# Antibody mutations against a Gilliamella acyl carrier protein

The target, acyl carrier protein from Gilliamella: MTNVKNIKNEIVSLLVNNYGIDNENLTNGVTFQQLGIDSIVILDIHFDIEQKFEIDIPEGDINVQQNLTDLVCYLENRNK

The starting antibody Fv, numbered sequentially along each chain: VH: EVQLVESGGGLVKPGGSLKLSCTASGFTFSSYYMSWVRQTPEKRLEWVAFINPRGILTYYPDTVKGRFTISRDNAENTLYLQMSSLKSEDTAIYYCARFDFTLFDYWGLGTTLTVSS VL: DIQMTQSPSSLSASLGGRVTITCKASQDIGDLLAWYQHKPGKGPRLLIHYADELQPGIPSRFSGSGSGRDYSFSISNLEPEDVATYYCLQYLSRISFGAGTKLELK

Co-folded model of the target and the binder:
């Protein structure tokens, strides 16, 4: 079972450690596209999240126009 | 059981090159992120390379960037570390490690690289 | 970068005793803290993740605690097979290890 704090920390850990994103660049309002994540990499991130949280996420629900806050909020609502 | 077996270590002069191999068994190798982690003579642990399951995304700390290349052959269940421009501070035991999301959950026995004149 | 300050660097304790090792992070790491055991001639072994969650098959005499920046690892009822070097690892950002604690038995 994962709480709100755990989801954010796990997503930060994934993006930084598995995708090499600088933690200082994961501020509110900076989109994944602005971080340099393209449509191919976002699909890898989508798959990793599905595997980590053991859920099915419809295609497009995770996309490059989102920022960290958007993604965390989305995942919190699916855990309910 | 998960097994990771490193090989290819040895004695190399400064500026030299060496390629390490790690053979994996007991799990679906192509599904996992893999890493090389080294232990220095001072017993410190440092990650040195990371590769995603498909072998497309790699990254390195600044200390080895440009000198080390991680690669994988998923058909052979083998992980590689090509090292060049070796320095004395690269002397270490090199471990192959399986990365389950954000943690190293299985490690090999290590292979020793010594860089000295 | 997140610095992990592990102490002490070495320990000596008696069979059946208890030891405690600490790690302090240079910033809040949100419980993304692991403990590893490393014996010569073997690869490191993951004992604890998420600060206090034991891996399957790890004896309950190993335990972890802490939050924020301050974390502790303890072994109770020390046994001969516990002779090893122990490392903390933070995995919030750019994975980094503590310097290690060498445990010896008297």
């Amino acid at each position: 079972m994962t709480n709100v704090k755990n989801i954010k920390n796990e997503i930060v850990s994934l993006l930084v450690n598995n995708y090499g994103i600088d933690n200082e660049n994961l501020t509110n309002g900076v989109t994944f596209q602005q971080l340099g994540i393209d449509s191919i990499v976002i699909l890898d991130i989508h798959f990793d999240i599905e595997q980590k949280f053991e859920i099915d996420i419809p295609e497009g629900d995770i996309n490059v126009q989102q920022n960290l806050t958007d993604l965390v909020c989305y995942l919190e609502n699916r855990n309910k | 059981e998960v097994q990771l077996v490193e090989s290819g270590g040895g004695l190399v002069k400064p500026g030299g090159s060496l390629k390490l191999s790690c053979t994996a068994s007991g799990f679906t190798f192509s599904s996992y992120y893999m890493s090389w982690v080294r232990q220095t003579p001072e017993k410190r642990l440092e990650w040195v390379a990371f590769i995603n399951p498909r072998g497309i995304l790699t990254y390195y700390p600044d200390t080895v960037k440009g000198r080390f290349t991680i690669s994988r052959d998923n058909a052979e269940n083998t992980l590689y570390l090509q090292m060049s421009s070796l320095k004395s501070e690269d002397t270490a035991i090199y471990y192959c490690a399986r990365f389950d999301f954000t943690l190293f959950d299985y490690w090999g026995l290590g292979t020793t690289l010594t860089v000295s004149s | 970068d997140i610095q992990m300050t592990q102490s002490p660097s070495s320990l000596s304790a008696s069979l059946g005793g208890r030891v405690t090792i600490t790690c302090k992070a240079s910033q809040d790491i949100g419980d993304l803290l692991a403990w590893y055991q490393h014996k010569p001639g073997k690869g490191p072994r993951l004992l604890i993740h998420y600060a206090d969650e034991l891996q399957p098959g790890i004896p309950s005499r190993f335990s972890g605690s802490g939050s924020g920046r301050d974390y502790s690892f303890s072994i109770s009822n020390l046994e001969p097979e516990d002779v090893a070097t122990y490392y903390c690892l933070q995995y919030l950002s750019r994975i980094s290890f503590g310097a290690g604690t060498k445990l010896e038995l008297k």

Nothing here was measured: all structures and effects on binding are a model's predictions.

## CDR-L2, CDR-L3 and the heavy-chain loops

What does light-chain Tyr50Leu + Leu92Phe do? Predicted binding is essentially unchanged, so the starting design remains the incumbent, the best so far. In CDR-L2, Tyr50 grazes target Glu10, whereas leucine's backbone hydrogen-bonds to target Lys5. In CDR-L3, Phe92 adds target Asn9 to the existing Val12 contact, with no net benefit.

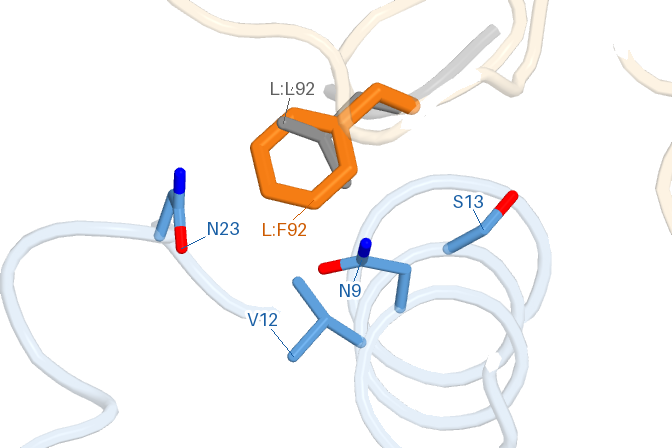
Light-chain Leu92Phe near target Asn9, Val12, Ser13 and Asn23, with the old side chain gray, the new orange and target residues blue. Only one of the repeated predictions is pictured each time, with dashes for its possible hydrogen bonds; a bond that most other predictions lack is treated as absent in the text.

How does heavy-chain Ile56His + Phe99Asn fare? It is predicted to improve binding greatly and becomes the incumbent. CDR-H2's Ile56 has no stable contact, but histidine hydrogen-bonds to target Asp44, a natural partner for a polar donor. In CDR-H3, Asn99 gives up phenylalanine's contact with target Asn18, which heavy-chain Phe50 and Thr102 now engage. Either mutation could be responsible.

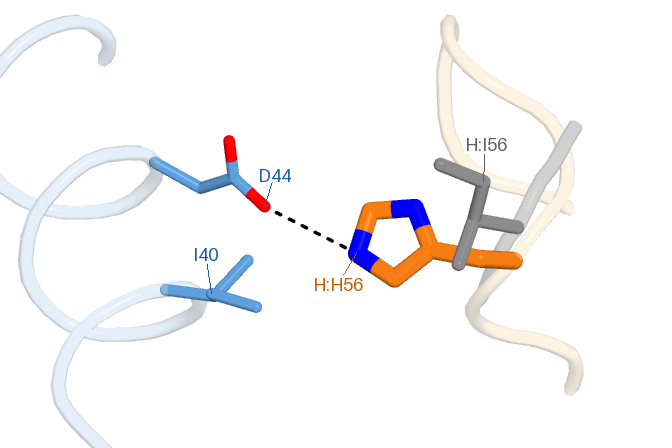
Heavy-chain Ile56His beside target Ile40 and Asp44.

What about light-chain Tyr50His alone? This trial is predicted to improve binding, and the mutation is kept. Tyrosine rests against target Lys5, while histidine hydrogen-bonds to target Glu10. The smaller polar ring probably suits that carboxylate.

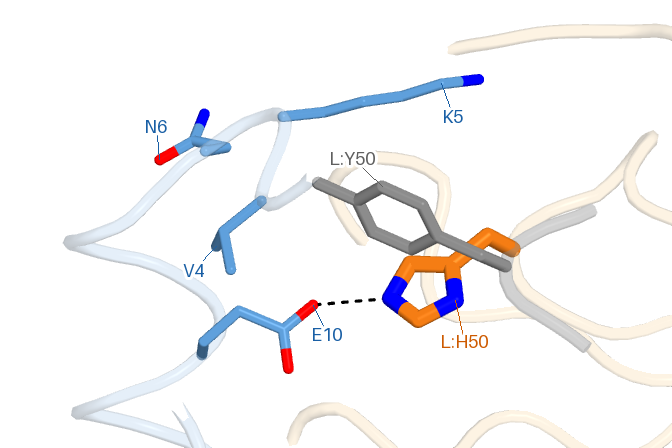
Light-chain Tyr50His among target Val4, Lys5, Asn6 and Glu10.

What follows from heavy-chain Phe50Tyr + Phe101Gln? The pair is predicted to impair binding severely and is dropped. CDR-H2 position 50 leaves target Asn18 and only brushes Asn17. In CDR-H3, Phe101 lies across target Asp48, Gln51 and Lys52, its backbone bonded to Asn18. Glutamine retains the Lys52 contact and bonds to Asp48's backbone, perhaps a poor exchange for a broad ring.

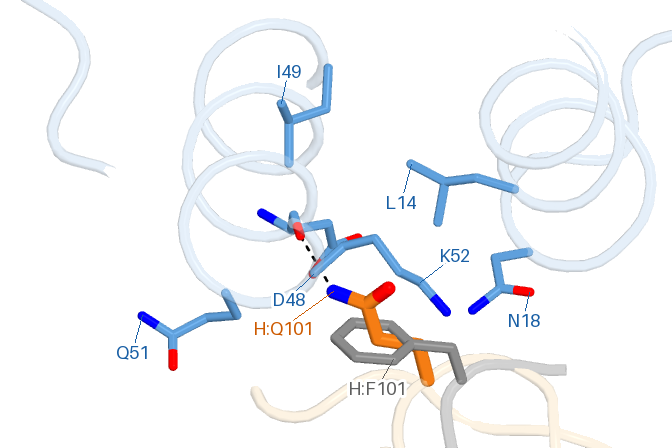
Heavy-chain Phe101Gln with target Leu14, Asn18, Asp48, Ile49, Gln51 and Lys52.

And heavy-chain Phe101Val + light-chain Asp52Gly? These are predicted to impair binding, so the incumbent stays. Valine preserves the other contacts but falls short of target Lys52. Light-chain position 52 has no lasting contact either way, which suggests the shorter side chain at 101 is the cause, without proving it.

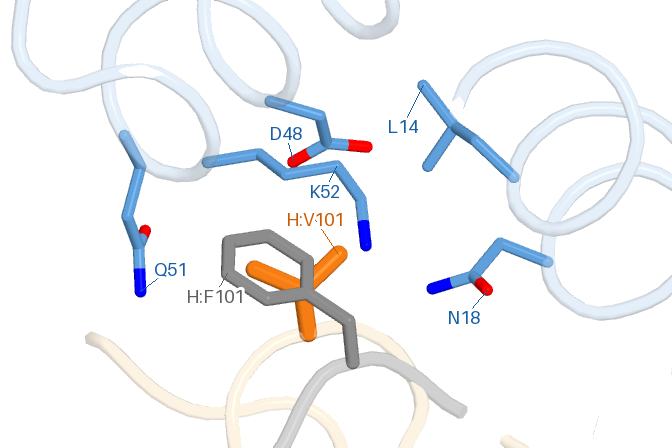
Heavy-chain Phe101Val with target Leu14, Asn18, Asp48, Gln51 and Lys52.

What happens with light-chain His50Phe? It is predicted to impair binding and is discarded. Phenylalanine cannot donate histidine's hydrogen bond to target Glu10 and leans on Lys5 instead, suggesting that polarity matters here.

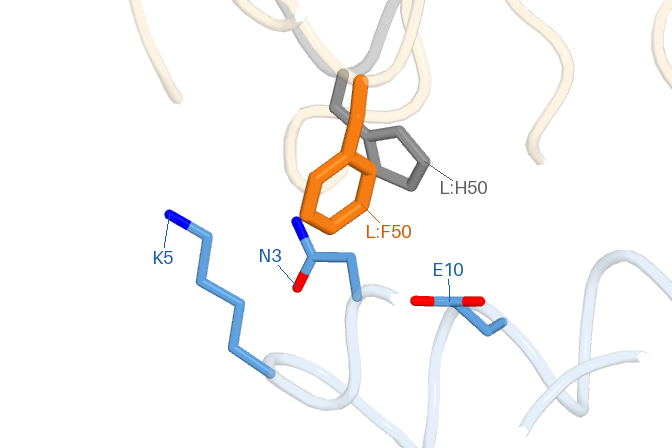
Light-chain His50Phe near target Asn3, Lys5 and Glu10.

How does heavy-chain Thr102Tyr compare? The CDR-H3 mutation is predicted to impair binding sharply and is rejected. Threonine hydrogen-bonds to target Ser13 and Asn18, whereas tyrosine reaches Glu10 and Lys52. The ring may be too bulky this close to the target's helix.

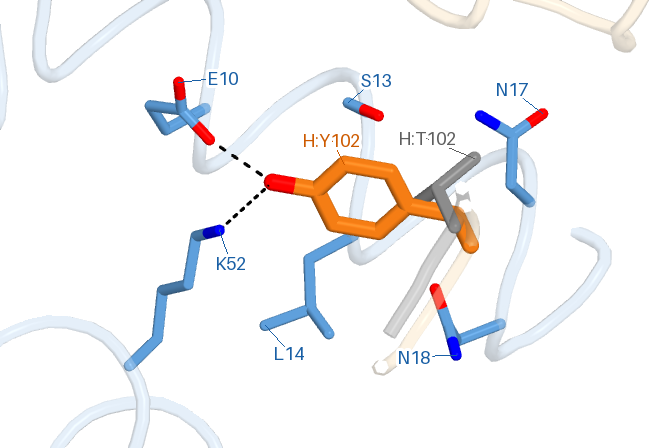
Heavy-chain Thr102Tyr with target Glu10, Ser13, Leu14, Asn17, Asn18 and Lys52.

## The light-chain loops and CDR-H2

What does light-chain Leu92Gly do? It is predicted to improve binding and joins the incumbent. Leucine touches target Asn9 and Val12 and makes a backbone bond to Asn17; glycine merely skims Val12 and Ser13. However, light-chain Ser93 now bonds to target Asn17 and Asn23, while light-chain Arg94 releases Asn17. Glycine's flexibility may let CDR-L3 settle more comfortably.

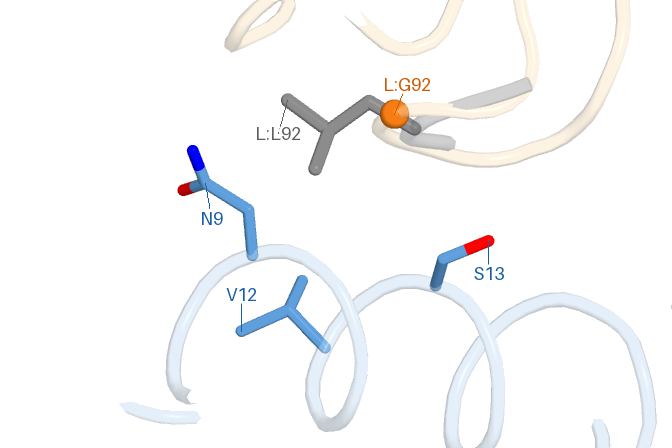
Light-chain Leu92Gly beside target Asn9, Val12 and Ser13.

What about heavy-chain Arg54Gly with light-chain Leu32Val + His50Gln? Together they are predicted to impair binding greatly, and none is kept. Gly54 forfeits CDR-H2's salt bridge to target Asp44, a plausible cost. Gln50 trades target Glu10 for the backbone of Asn3 and Lys5, while CDR-L1's Val32 touches target Glu10 as well as Asn9.

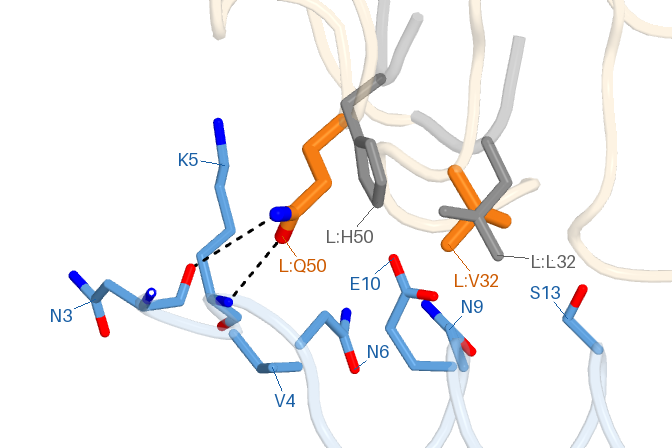
Light-chain His50Gln + Leu32Val with target Asn3, Val4, Lys5, Asn6, Asn9, Glu10 and Ser13.

How does heavy-chain His56Thr with light-chain His50Tyr + Ile95Ala fare? The trial is predicted to impair binding markedly, leaving the incumbent in place. Thr56 loses the hydrogen bond to target Asp44, and Tyr50 touches target Glu10 without bonding. CDR-L3's Ala95 retains the backbone bond to target Asn17, so the histidine losses are likelier causes.

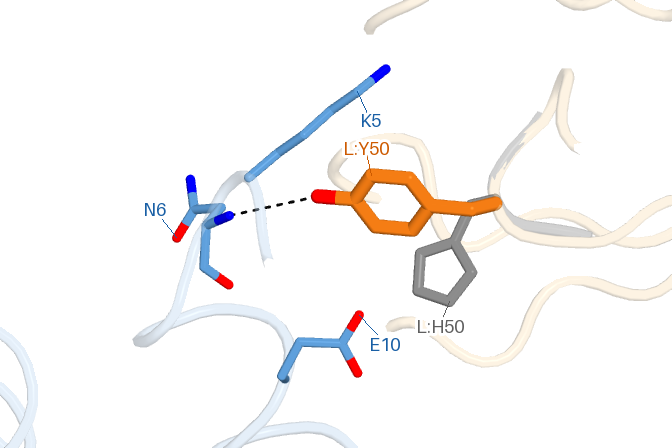
Light-chain His50Tyr near target Lys5, Asn6 and Glu10.

And heavy-chain Phe50Arg with light-chain Gly92Ala + Ser93Pro? This set is predicted to impair binding severely and is dropped. Arg50 adds hydrogen bonds to target Asn17 and Asn18, and Ala92's backbone bonds to Asn17. But Pro93, lacking both a hydroxyl and an amide hydrogen, loses serine's bonds to target Asn17 and Asn23. A stiffer loop or a buried arginine charge could be responsible.

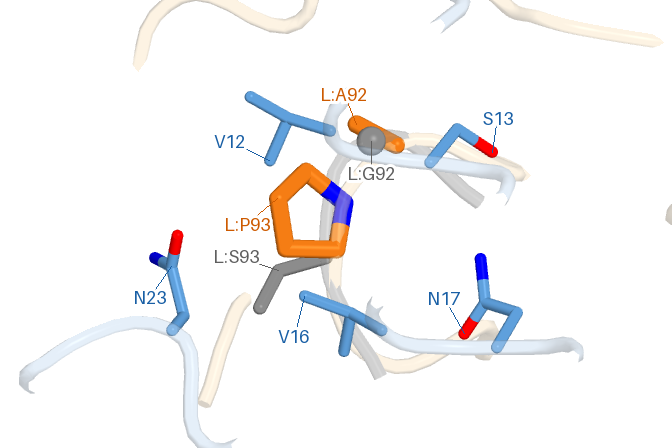
Light-chain Ser93Pro + Gly92Ala with target Val12, Ser13, Val16, Asn17 and Asn23.

What follows from heavy-chain Phe50Ser with light-chain Gly30Arg + Arg94Tyr? They are predicted to impair binding greatly and are rejected. In the incumbent, Phe50 meets target Asn18, CDR-L1's Gly30 makes a backbone bond to target Asn9, and Arg94 grazes target Val16 and Asn17. The variant cannot be placed reliably, so its contacts offer no explanation.

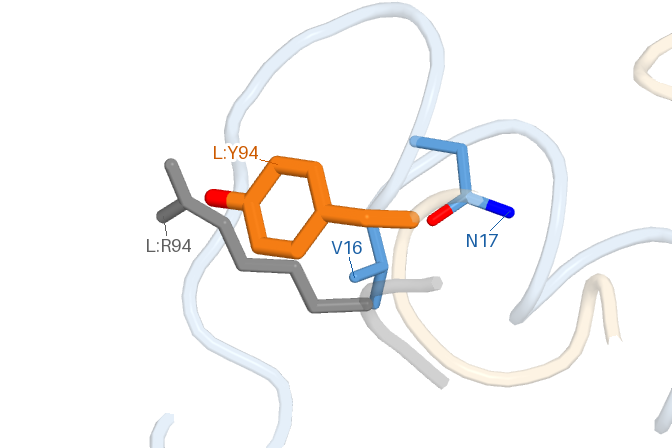
Light-chain Arg94Tyr near target Val16 and Asn17.

## CDR-H3, CDR-L3 and their neighbors

What happens with heavy-chain His56Ser + Phe101Arg and light-chain Tyr91Pro? The combination is predicted to impair binding drastically and is discarded. It alters residues that engage target Asp44, the Asp48–Lys52 patch and Ser13, respectively. The resulting pose is too uncertain to show which matters.

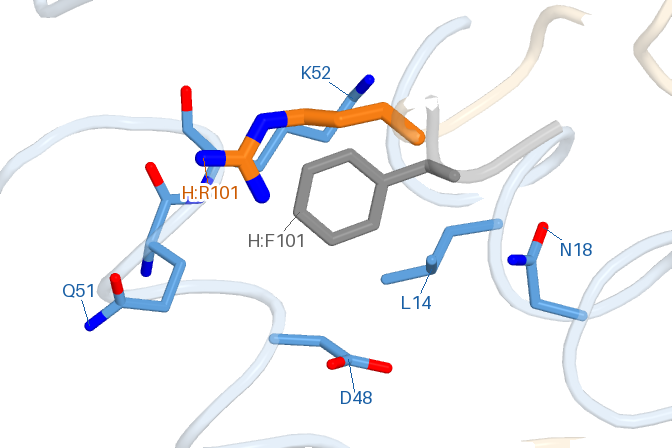
Heavy-chain Phe101Arg, laid onto the incumbent's pose, with target Leu14, Asn18, Asp48, Gln51 and Lys52.

How does heavy-chain Phe101His + light-chain Ile95Ser compare? It is predicted to impair binding, so the incumbent holds. Ser95 preserves the backbone bond to target Asn17, but His101 keeps only target Lys52 among phenylalanine's partners. A smaller, polar ring may cover this patch poorly.

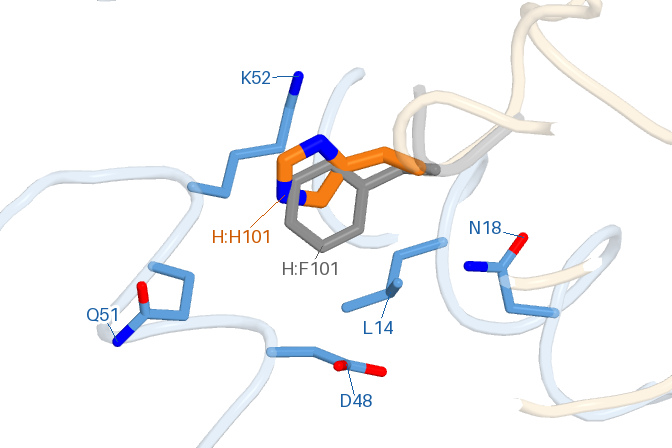
Heavy-chain Phe101His with target Leu14, Asn18, Asp48, Gln51 and Lys52.

What does light-chain Tyr91His do alone? It is predicted to impair binding sharply and is dropped. The CDR-L3 backbone bond to target Ser13 survives, while heavy-chain Thr102 switches its hydrogen bond from target Asn18 to Ser13. These shifts hardly explain so large a loss; tyrosine may support the surrounding loops.

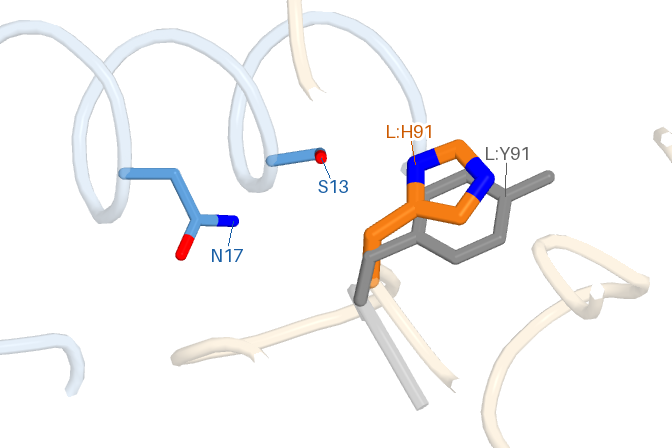
Light-chain Tyr91His beside target Ser13 and Asn17.

What about heavy-chain Tyr33Lys + Asp105Glu with light-chain Ile95Ala? The trio is predicted to improve binding and becomes the incumbent. CDR-H1's Tyr33 hydrogen-bonds to target Tyr19 and Asp48; lysine bonds to Asn18 and forms a salt bridge with Asp48. Heavy-chain Phe101 shifts from target Asn18 and Gln51 toward Glu10 and Leu14. Position 105 stays clear of the target and Ala95 keeps its backbone bond, making the charge pair a likely, though unisolated, contributor.

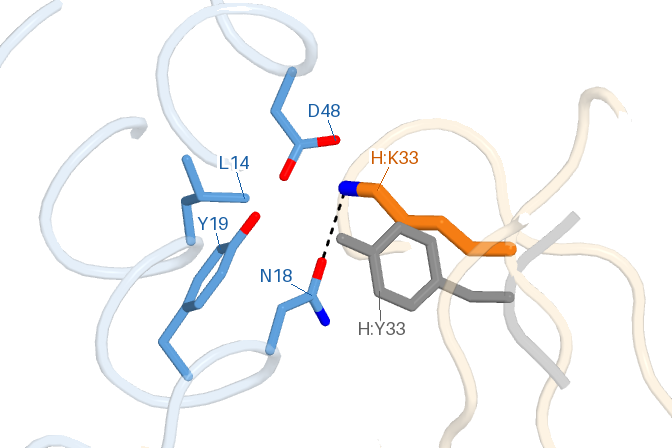
Heavy-chain Tyr33Lys with target Leu14, Asn18, Tyr19 and Asp48.

And heavy-chain Lys33Arg with light-chain His50Tyr + Arg94Lys? These are predicted to impair binding and are not retained. Arg33 matches lysine's contacts, and position 94 still only skims the target. His50 rests against target Lys5 in this incumbent, while Tyr50 hydrogen-bonds to Glu10, so that bond alone guarantees nothing. Heavy-chain Phe101 and Thr102 each lose a contact, but no clear cause emerges.

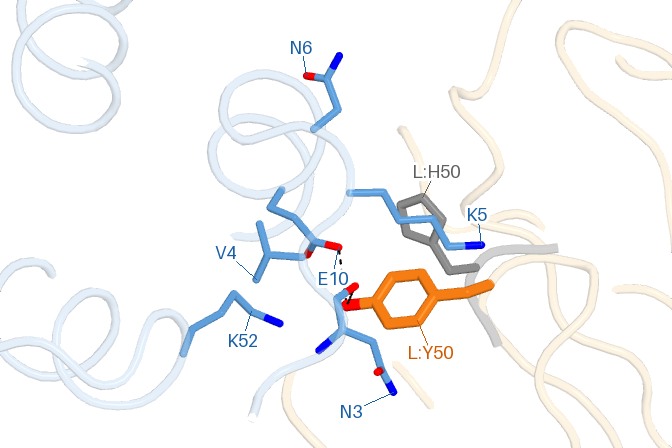
Light-chain His50Tyr with target Asn3, Val4, Lys5, Asn6, Glu10 and Lys52.

How does heavy-chain Phe101Leu with light-chain Gly30Asp + Ser93Thr fare? The trial is predicted to impair binding, and the incumbent stands. Leu101 exchanges target Glu10 and Leu14 for Asn18 and Gln51. Asp30 bonds to target Asn9 but loses glycine's backbone bond to Asn6, and Thr93 still holds target Asn17. Lost ring coverage or acid added to an acidic surface may contribute.

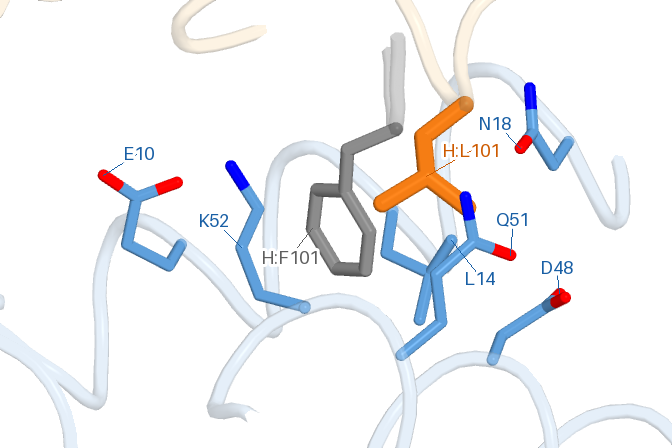
Heavy-chain Phe101Leu with target Glu10, Leu14, Asn18, Asp48, Gln51 and Lys52.

## The whole interface

The best design carries heavy-chain Tyr33Lys + Ile56His + Phe99Asn + Asp105Glu and light-chain Tyr50His + Leu92Gly + Ile95Ala. It is predicted to improve binding greatly over the start, with a confidently modelled interface.

Its sequences: VH: EVQLVESGGGLVKPGGSLKLSCTASGFTFSSYKMSWVRQTPEKRLEWVAFINPRGHLTYYPDTVKGRFTISRDNAENTLYLQMSSLKSEDTAIYYCARNDFTLFEYWGLGTTLTVSS VL: DIQMTQSPSSLSASLGGRVTITCKASQDIGDLLAWYQHKPGKGPRLLIHHADELQPGIPSRFSGSGSGRDYSFSISNLEPEDVATYYCLQYGSRASFGAGTKLELK

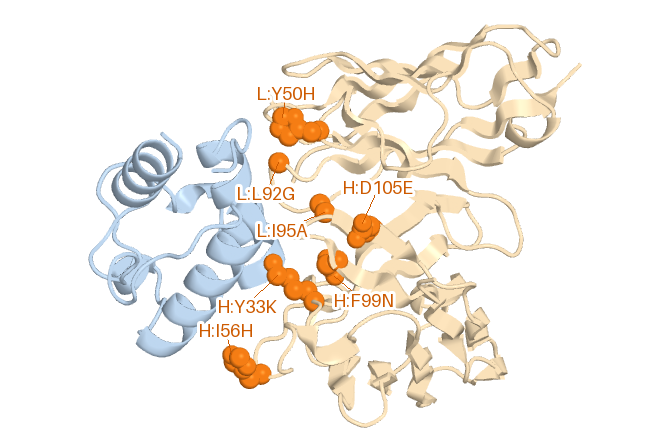
The final complex, with the target pale blue, the binder pale orange and side chains that differ from the start as orange spheres.

The predictions favor positive or hydrogen-donating side chains facing the target's acids: heavy-chain Lys33 at Asp48, and heavy-chain Arg54 and His56 at Asp44. They favor heavy-chain Phe50 against target Asn18 and heavy-chain Phe101 across target Glu10, Leu14, Asp48 and Lys52, although those rings were only replaced alongside other mutations.

Single mutations support a compact heavy-chain Thr102 near target Ser13, light-chain histidine at 50 near target Lys5 and Glu10, and light-chain tyrosine at 91 and glycine at 92. Light-chain backbone bonds complete the interface, from Gly30 to target Asn6 and Asn9, and from CDR-L3 to target Ser13 and Asn17. The predictions argue against bulk at heavy-chain 102, a nonpolar ring at light-chain 50 and, less certainly, proline in CDR-L3 or removing Asp44's partners.